The target is a ligand-binding SRPBCC domain-containing protein from Halieaceae.

Target sequence: MPGFVFSSTLALPLADASARLLRPPAVNAELGPWLRMTMPAPWGERPLPDWPVGRPLFRSVILLLGVLPLDLHHFRLEATGEAGFYERSSSLVMRSWRHKRLLRAAPGGTLVEDRVVFACRLPGLGSLLAPVYRAVFRHRHRRLRRWYAQVGKQAP

Starting binder sequence: SDPGDREYDLDDPDDLDAFLASDSANDPRALARHRRIARERGLAAATEAWWEDYGLPSFRRYLDNGGAFQ

The two are predicted to dock like this:
Amino acid sequence: MPGFVFSSTLALPLADASARLLRPPAVNAELGPWLRMTMPAPWGERPLPDWPVGRPLFRSVILLLGVLPLDLHHFRLEATGEAGFYERSSSLVMRSWRHKRLLRAAPGGTLVEDRVVFACRLPGLGSLLAPVYRAVFRHRHRRLRRWYAQVGKQAP
Amino acid sequence: SDPGDREYDLDDPDDLDAFLASDSANDPRALARHRRIARERGLAAATEAWWEDYGLPSFRRYLDNGGAFQ
Repeated sequence: MPGFVFSSTLALPLADASARLLRPPAVNAELGPWLRMTMPAPWGERPLPDWPVGRPLFRSVILLLGVLPLDLHHFRLEATGEAGFYERSSSLVMRSWRHKRLLRAAPGGTLVEDRVVFACRLPGLGSLLAPVYRAVFRHRHRRLRRWYAQVGKQAP
Repeated sequence: SDPGDREYDLDDPDDLDAFLASDSANDPRALARHRRIARERGLAAATEAWWEDYGLPSFRRYLDNGGAFQ
């Protein structure tokens, strides 16, 4: 069962990082330009901390380059709040997809940690897809650091 | 800073240990419990207990505390 972790420190206070990152348009900005997840109303218009938990919420198409459907993702959160969320979803490809995003105050701003564990419906497919999903999260974290990690901007 | 790619096979006991130890929300006592469950009931049971004891309930408390462990 593949698992992986990515983390970055953003030069923002926790409350600012929360307000910027925990929104559906921000999730898609991190995934872009390669991937987009469809986010139907009303959930696409609400911060993730405001999403209900403990039940399937909506279905999201994962699109390559905005056009090619790759998967149909069934969103379910088990926890959400101002300091992150814990997603426990499934899809056509995934028997289980578990994703925890944690935001924590840290020296220099806010630590963002993404922790993923997944199991594919087809045996052995997880080993093939693990490098792909690691690359997706590496890309997301590179974008976050480009936008918010103003390392070395501190005044003396 | 990017800590580099880290991939884990959670059906491997050493990888499960490293995955749990790397979690910023981890409770050191939870790690000892999961090692015991893995020894007594196997890795699948330990992985599921991790979600039940630490991956979800500990994180719910963290979120309820506004991003602080108390």

All structures and binding effects here are computed, not measured, and may be mistaken.

## Design 1: position 62

The starting binder is our first template, and the change is phenylalanine in place of Tyr62. This tyrosine, in helix 4, rests against target Ala83 and Leu102 and hydrogen-bonds to the backbone of Leu103.

The change is expected to reduce affinity. Phe62 lies against a different target patch, Arg59, Val61 and Leu72, and binder Phe59 and Arg60 lose contacts. The missing hydroxyl probably helped locate the helix.

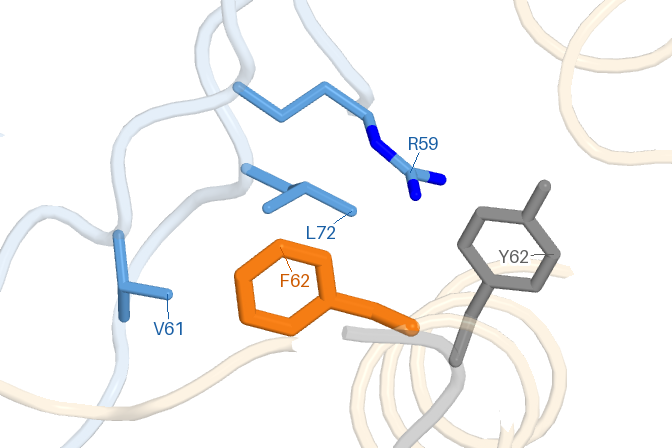
Phenylalanine in place of Tyr62 near target Arg59, Val61 and Leu72, with the old side chain gray, the new one orange and target residues blue. Each close-up shows one of several predicted models, with close polar atoms joined by dashes; some don't hold up in repeat predictions, and the text doesn't count them.

## Design 2: position 8

Next comes tryptophan in place of Tyr8. This strand residue lies against target Gly3 and Val5 and forms a backbone hydrogen bond with Gly3.

The design ranks far lower, and no reliable binding arrangement emerges. The larger ring may not fit beside the paired strands.

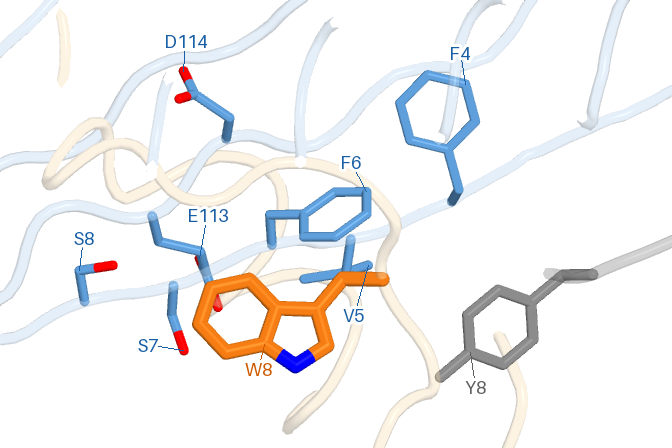
Tryptophan in place of Tyr8, overlaid on the template's pose near target Phe4, Val5 and Phe6.

## Design 3: position 24

Ser24, in binder helix 1, hydrogen-bonds to target Glu113. This design has lysine in place of Ser24.

Predicted affinity falls sharply, and the binder's placement becomes uncertain. Lysine could in principle pair with the glutamate, but it may be too long, or repelled by nearby target Arg104.

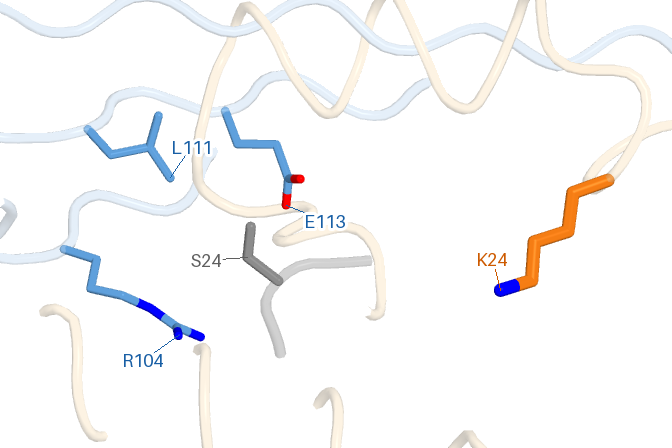
Lysine in place of Ser24, overlaid on the template's pose near target Arg104, Leu111 and Glu113.

## Design 4: position 8

Now consider glutamine in place of Tyr8, the residue lying on target Gly3 and Val5.

This design ranks far lower and has no dependable pose. A flexible polar chain presumably covers the valine less well than a flat ring does.

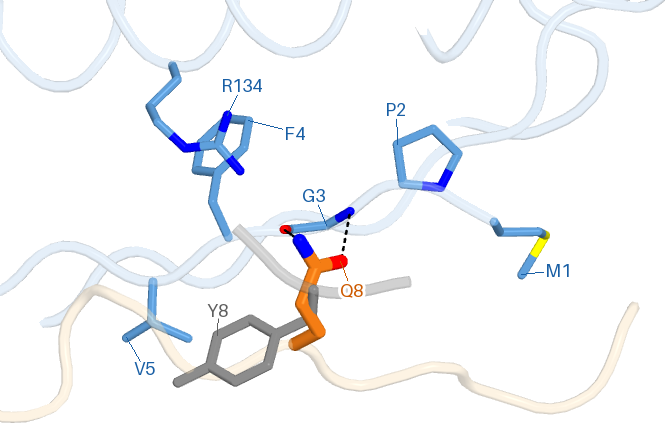
Glutamine in place of Tyr8, with target residues Met1 to Val5 and Arg134.

## Design 5: position 59

The change is aspartate in place of Phe59, whose ring extends from helix 4 onto target Gly84, Phe85, Tyr86, Lys100 and Leu102.

It is expected to reduce affinity, and the modelled complex is unreliable. A likely cause is that a short, charged group cannot fill this largely hydrophobic patch and is costly to bury.

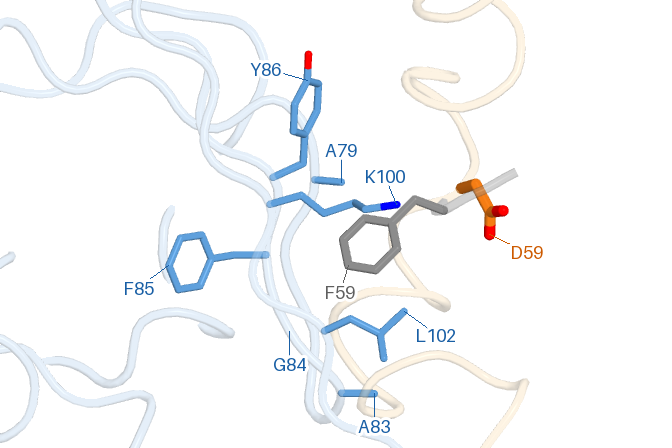
Aspartate in place of Phe59, overlaid on the template's pose near target Gly84, Phe85, Tyr86, Lys100 and Leu102.

## Design 6: position 8

Here we have aspartate in place of Tyr8, again removing the ring from target Gly3 and Val5.

The design ranks lower. Asp8 only grazes target Gly3, Phe4 and Val5, and binder Asp5 leaves target Phe6. Taken together, the changes here suggest that both tyrosine's size and its nonpolar face matter.

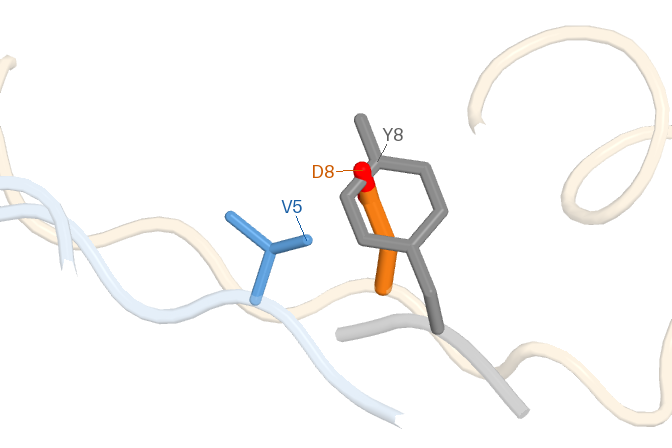
Aspartate in place of Tyr8, beside target Val5.

## Design 7: position 7

Binder Glu7, on the strand, lies along target Arg134 and forms a salt bridge with it. The change is glutamine in place of Glu7.

This is expected to enhance affinity greatly, and the design becomes the template. The binder shifts, bringing Gln7 against target Phe6. Binder Tyr8 parts from target Gly3, while binder Arg6 pairs backbones with target Ser7 and binder Asp5 forms a salt bridge with target Arg145. The gain may come from this new strand alignment more than from glutamine itself.

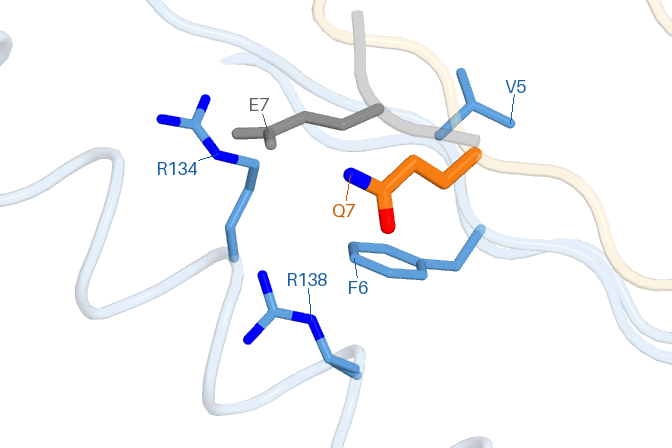
Glutamine in place of Glu7, with target Val5, Phe6, Arg134 and Arg138.

## Design 8: position 47

This design puts valine in place of Thr47, a helix 3 residue touching target Met1.

It ranks higher and is carried forward as the template. Val47 sits against target Val117, and the backbone of binder Gly4 gains a hydrogen bond to target Ser7. Exchanging a hydroxyl for a methyl keeps the branched shape and probably suits the hydrophobic neighbor better.

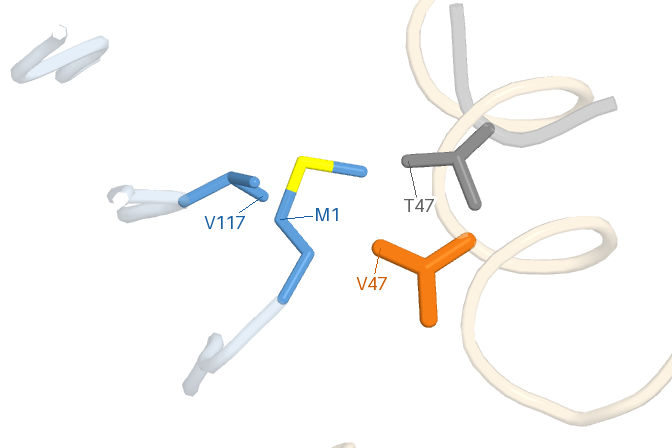
Valine in place of Thr47, with target Met1 and Val117.

## Design 9: position 9

The change is glutamate in place of Asp9, a strand residue that in this template meets target Arg134 in a salt bridge.

The design ranks far lower. Glu9 hydrogen-bonds to the backbone of target Met1, and the binder slides: its Arg6 pairs with target Val5 instead of Ser7, and its Asp5 loses target Arg145. The charge is unchanged, so the extra length seems to upset the strand alignment.

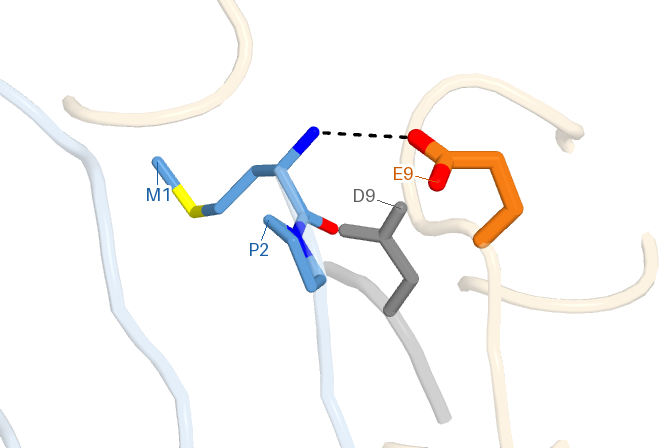
Glutamate in place of Asp9, with target Met1 and Pro2.

## Design 10: position 62

In the template, binder Tyr62 touches target Ala83, Leu102 and Arg104 and hydrogen-bonds to the backbones of Ala83 and Leu103. Consider tryptophan in place of Tyr62.

Reduced affinity is expected. Trp62 still reaches Ala83 and Leu102 but loses the hydrogen bonds, and binder Phe69 comes away from target Leu102. As with phenylalanine, an aromatic ring without the hydroxyl appears insufficient.

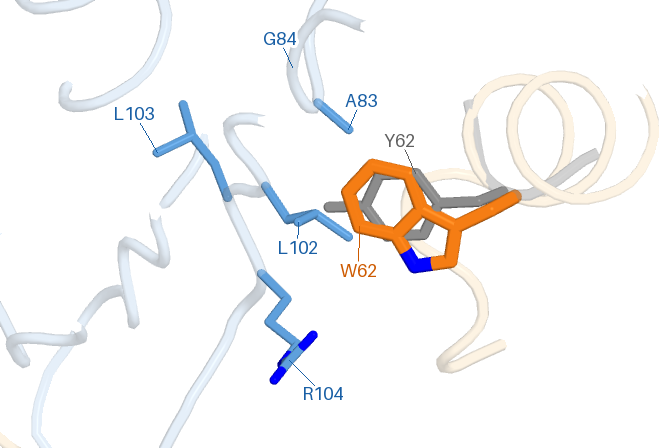
Tryptophan in place of Tyr62, with target Ala83, Gly84, Leu102, Leu103 and Arg104.

## Design 11: position 63

Next is tyrosine in place of Leu63. The leucine, in helix 4, nestles against target Ala79, Thr80, Gly81, Ala83 and Gly84.

This design ranks much lower. Tyr63 retains only Gly81 and Ala83, and neighboring binder Tyr62 loses its hydrogen bond to Ala83. The long, rigid ring probably fits this turn less closely than leucine does.

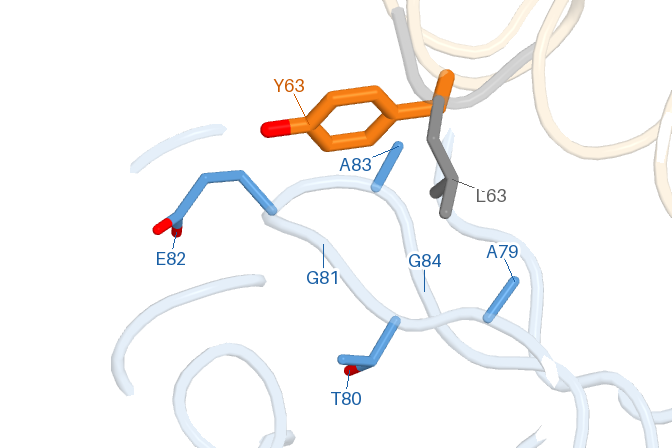
Tyrosine in place of Leu63, with target residues Ala79 to Gly84.

## Design 12: position 6

The backbone of binder Arg6 pairs with target Ser7. The change is leucine in place of Arg6.

A large reduction in affinity is expected. The binder shifts, Leu6 pairs with target Val5, and binder Asp5 trades target Arg145 for Arg138. This resembles the slippage in design 9, though the contacts do not show why arginine's side chain matters.

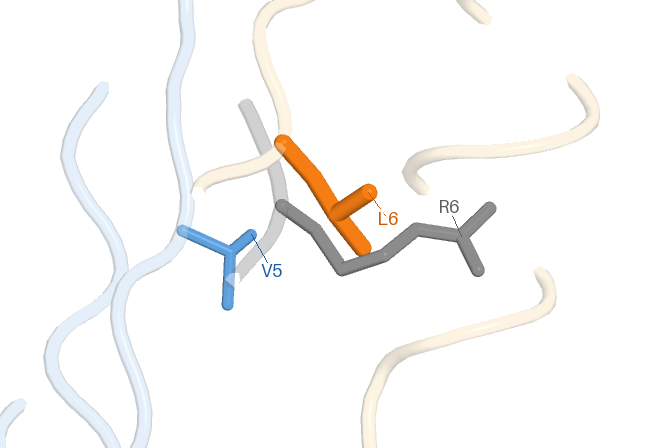
Leucine in place of Arg6, beside target Val5.

## Design 13: position 7

This design has phenylalanine in place of Gln7, which touches target Phe6 and hydrogen-bonds to Arg138.

It ranks about level with the template, which is kept. Phe7 lies against target Phe6 and Arg134, so added packing may offset the lost hydrogen bond.

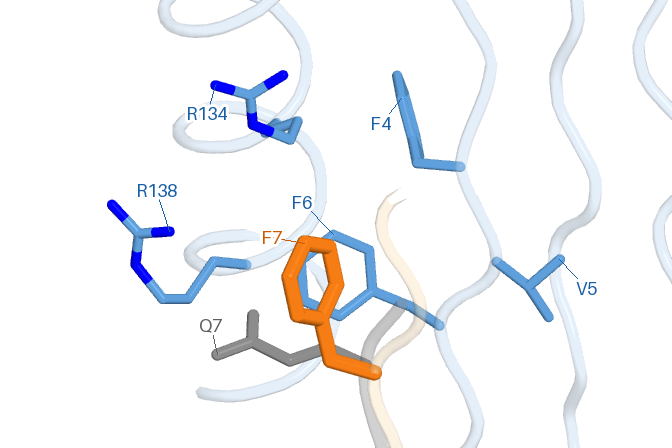
Phenylalanine in place of Gln7, with target Phe6, Arg134 and Arg138.

## Design 14: position 7

Now take glutamate in place of Gln7, restoring the starting residue at a position that currently meets target Phe6 and Arg138.

The change is expected to enhance affinity, giving a new template. Glu7 stays on Phe6 and forms a salt bridge with Arg138, while binder Asp2 gains a hydrogen bond to target Thr9. Why does this not undo design 7? Probably because the shifted alignment persists, now with Val47 present, and in that setting the charge has a well-placed partner.

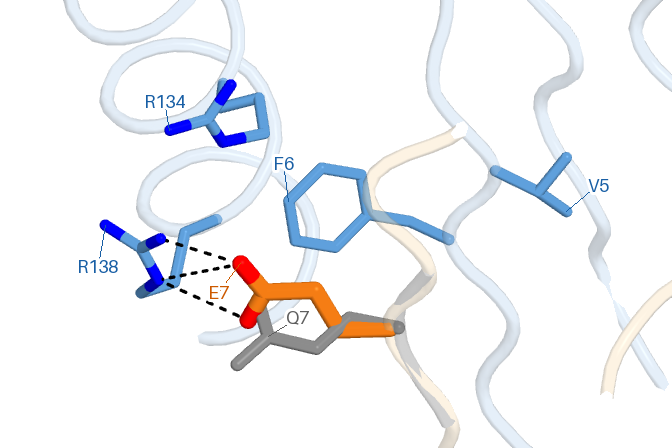
Glutamate in place of Gln7, with target Phe6, Arg134 and Arg138.

## Design 15: position 55

The change is serine in place of Gly55, a loop residue just before helix 4 that only brushes target Tyr86 and Lys100.

The design ranks far lower. Ser55 hydrogen-bonds to target Lys100 and Arg115, but binder Tyr54 loses its backbone bond to Lys100, and binder Leu56 and Asp2 lose target Glu78 and Thr9, respectively. The loop may need glycine's small size or backbone freedom.

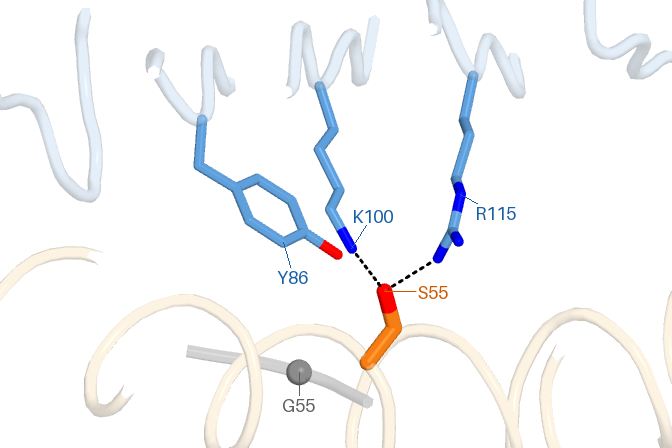
Serine in place of Gly55, with target Tyr86, Lys100 and Arg115.

## Design 16: position 48

Binder Glu48, in helix 3, touches target Met1 and forms a salt bridge with Arg98. This design has arginine in place of Glu48.

It ranks lower. Arg48 keeps the Met1 contact, but the salt bridge is gone, and bringing like charges together likely adds to the cost.

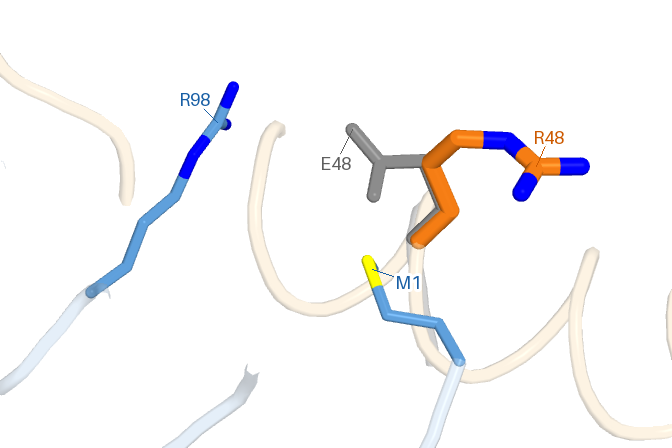
Arginine in place of Glu48, with target Met1 and Arg98.

## Design 17: position 55

Consider aspartate in place of Gly55, the loop residue in light contact with target Tyr86 and Lys100.

The change is expected to reduce affinity greatly. Asp55 forms salt bridges with target Lys100 and Arg115, yet binder Asp2, Tyr54 and Leu56 lose the same contacts as with serine. This suggests that even a complementary charge cannot repay the disturbance to the loop.

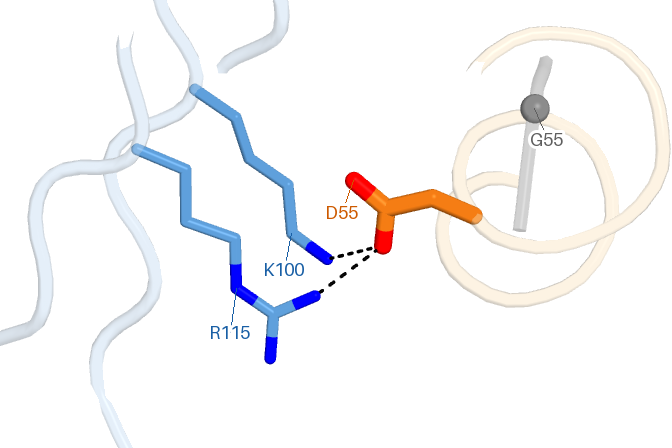
Aspartate in place of Gly55, with target Lys100 and Arg115.

## The resulting binder

Design 14 is the best overall. It ranks far higher than the start and has a confidently predicted interface.

Final binder sequence: SDPGDREYDLDDPDDLDAFLASDSANDPRALARHRRIARERGLAAAVEAWWEDYGLPSFRRYLDNGGAFQ

Because position 7 returns to glutamate, the only net change is valine in place of Thr47. That so small a difference accompanies a realigned strand is a reason to treat the modelled pose cautiously.

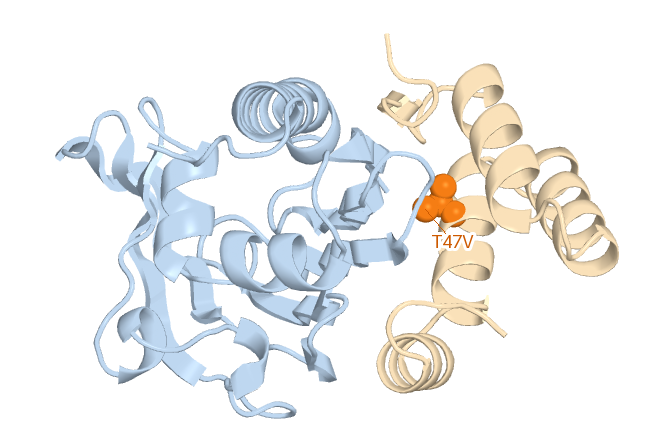
The final complex, with the target pale blue, the binder pale orange and the side chain that differs from the start as orange spheres.

## What this target wants

The predictions favor a binder strand paired along the target's first strand, with binder Arg6, Tyr8 and Leu10 opposite target Ser7, Val5 and Gly3. Binder Asp5, Glu7 and Asp9 meet target Arg145, Arg138 and Arg134, respectively. Position 7 tolerates neutral residues, whereas a longer acid at 9 or leucine at 6 shifts the alignment. Tyrosine outranks every alternative tried at 8 in the starting pose.

On the binder's helices, the predictions favor nonpolar Val47 against target Val117, acidic Glu48 facing target Arg98, and Trp51 and Phe59 spread over the sheet around target Tyr86 and Lys100. Binder Tyr62 offers its hydroxyl to the target backbone, and Leu63 fits the adjoining turn.

They argue against lysine at binder position 24, a positive charge at 48, an acid at 59 and a bulky ring at 63. They also favor keeping glycine at 55, where new polar contacts come at the expense of existing ones.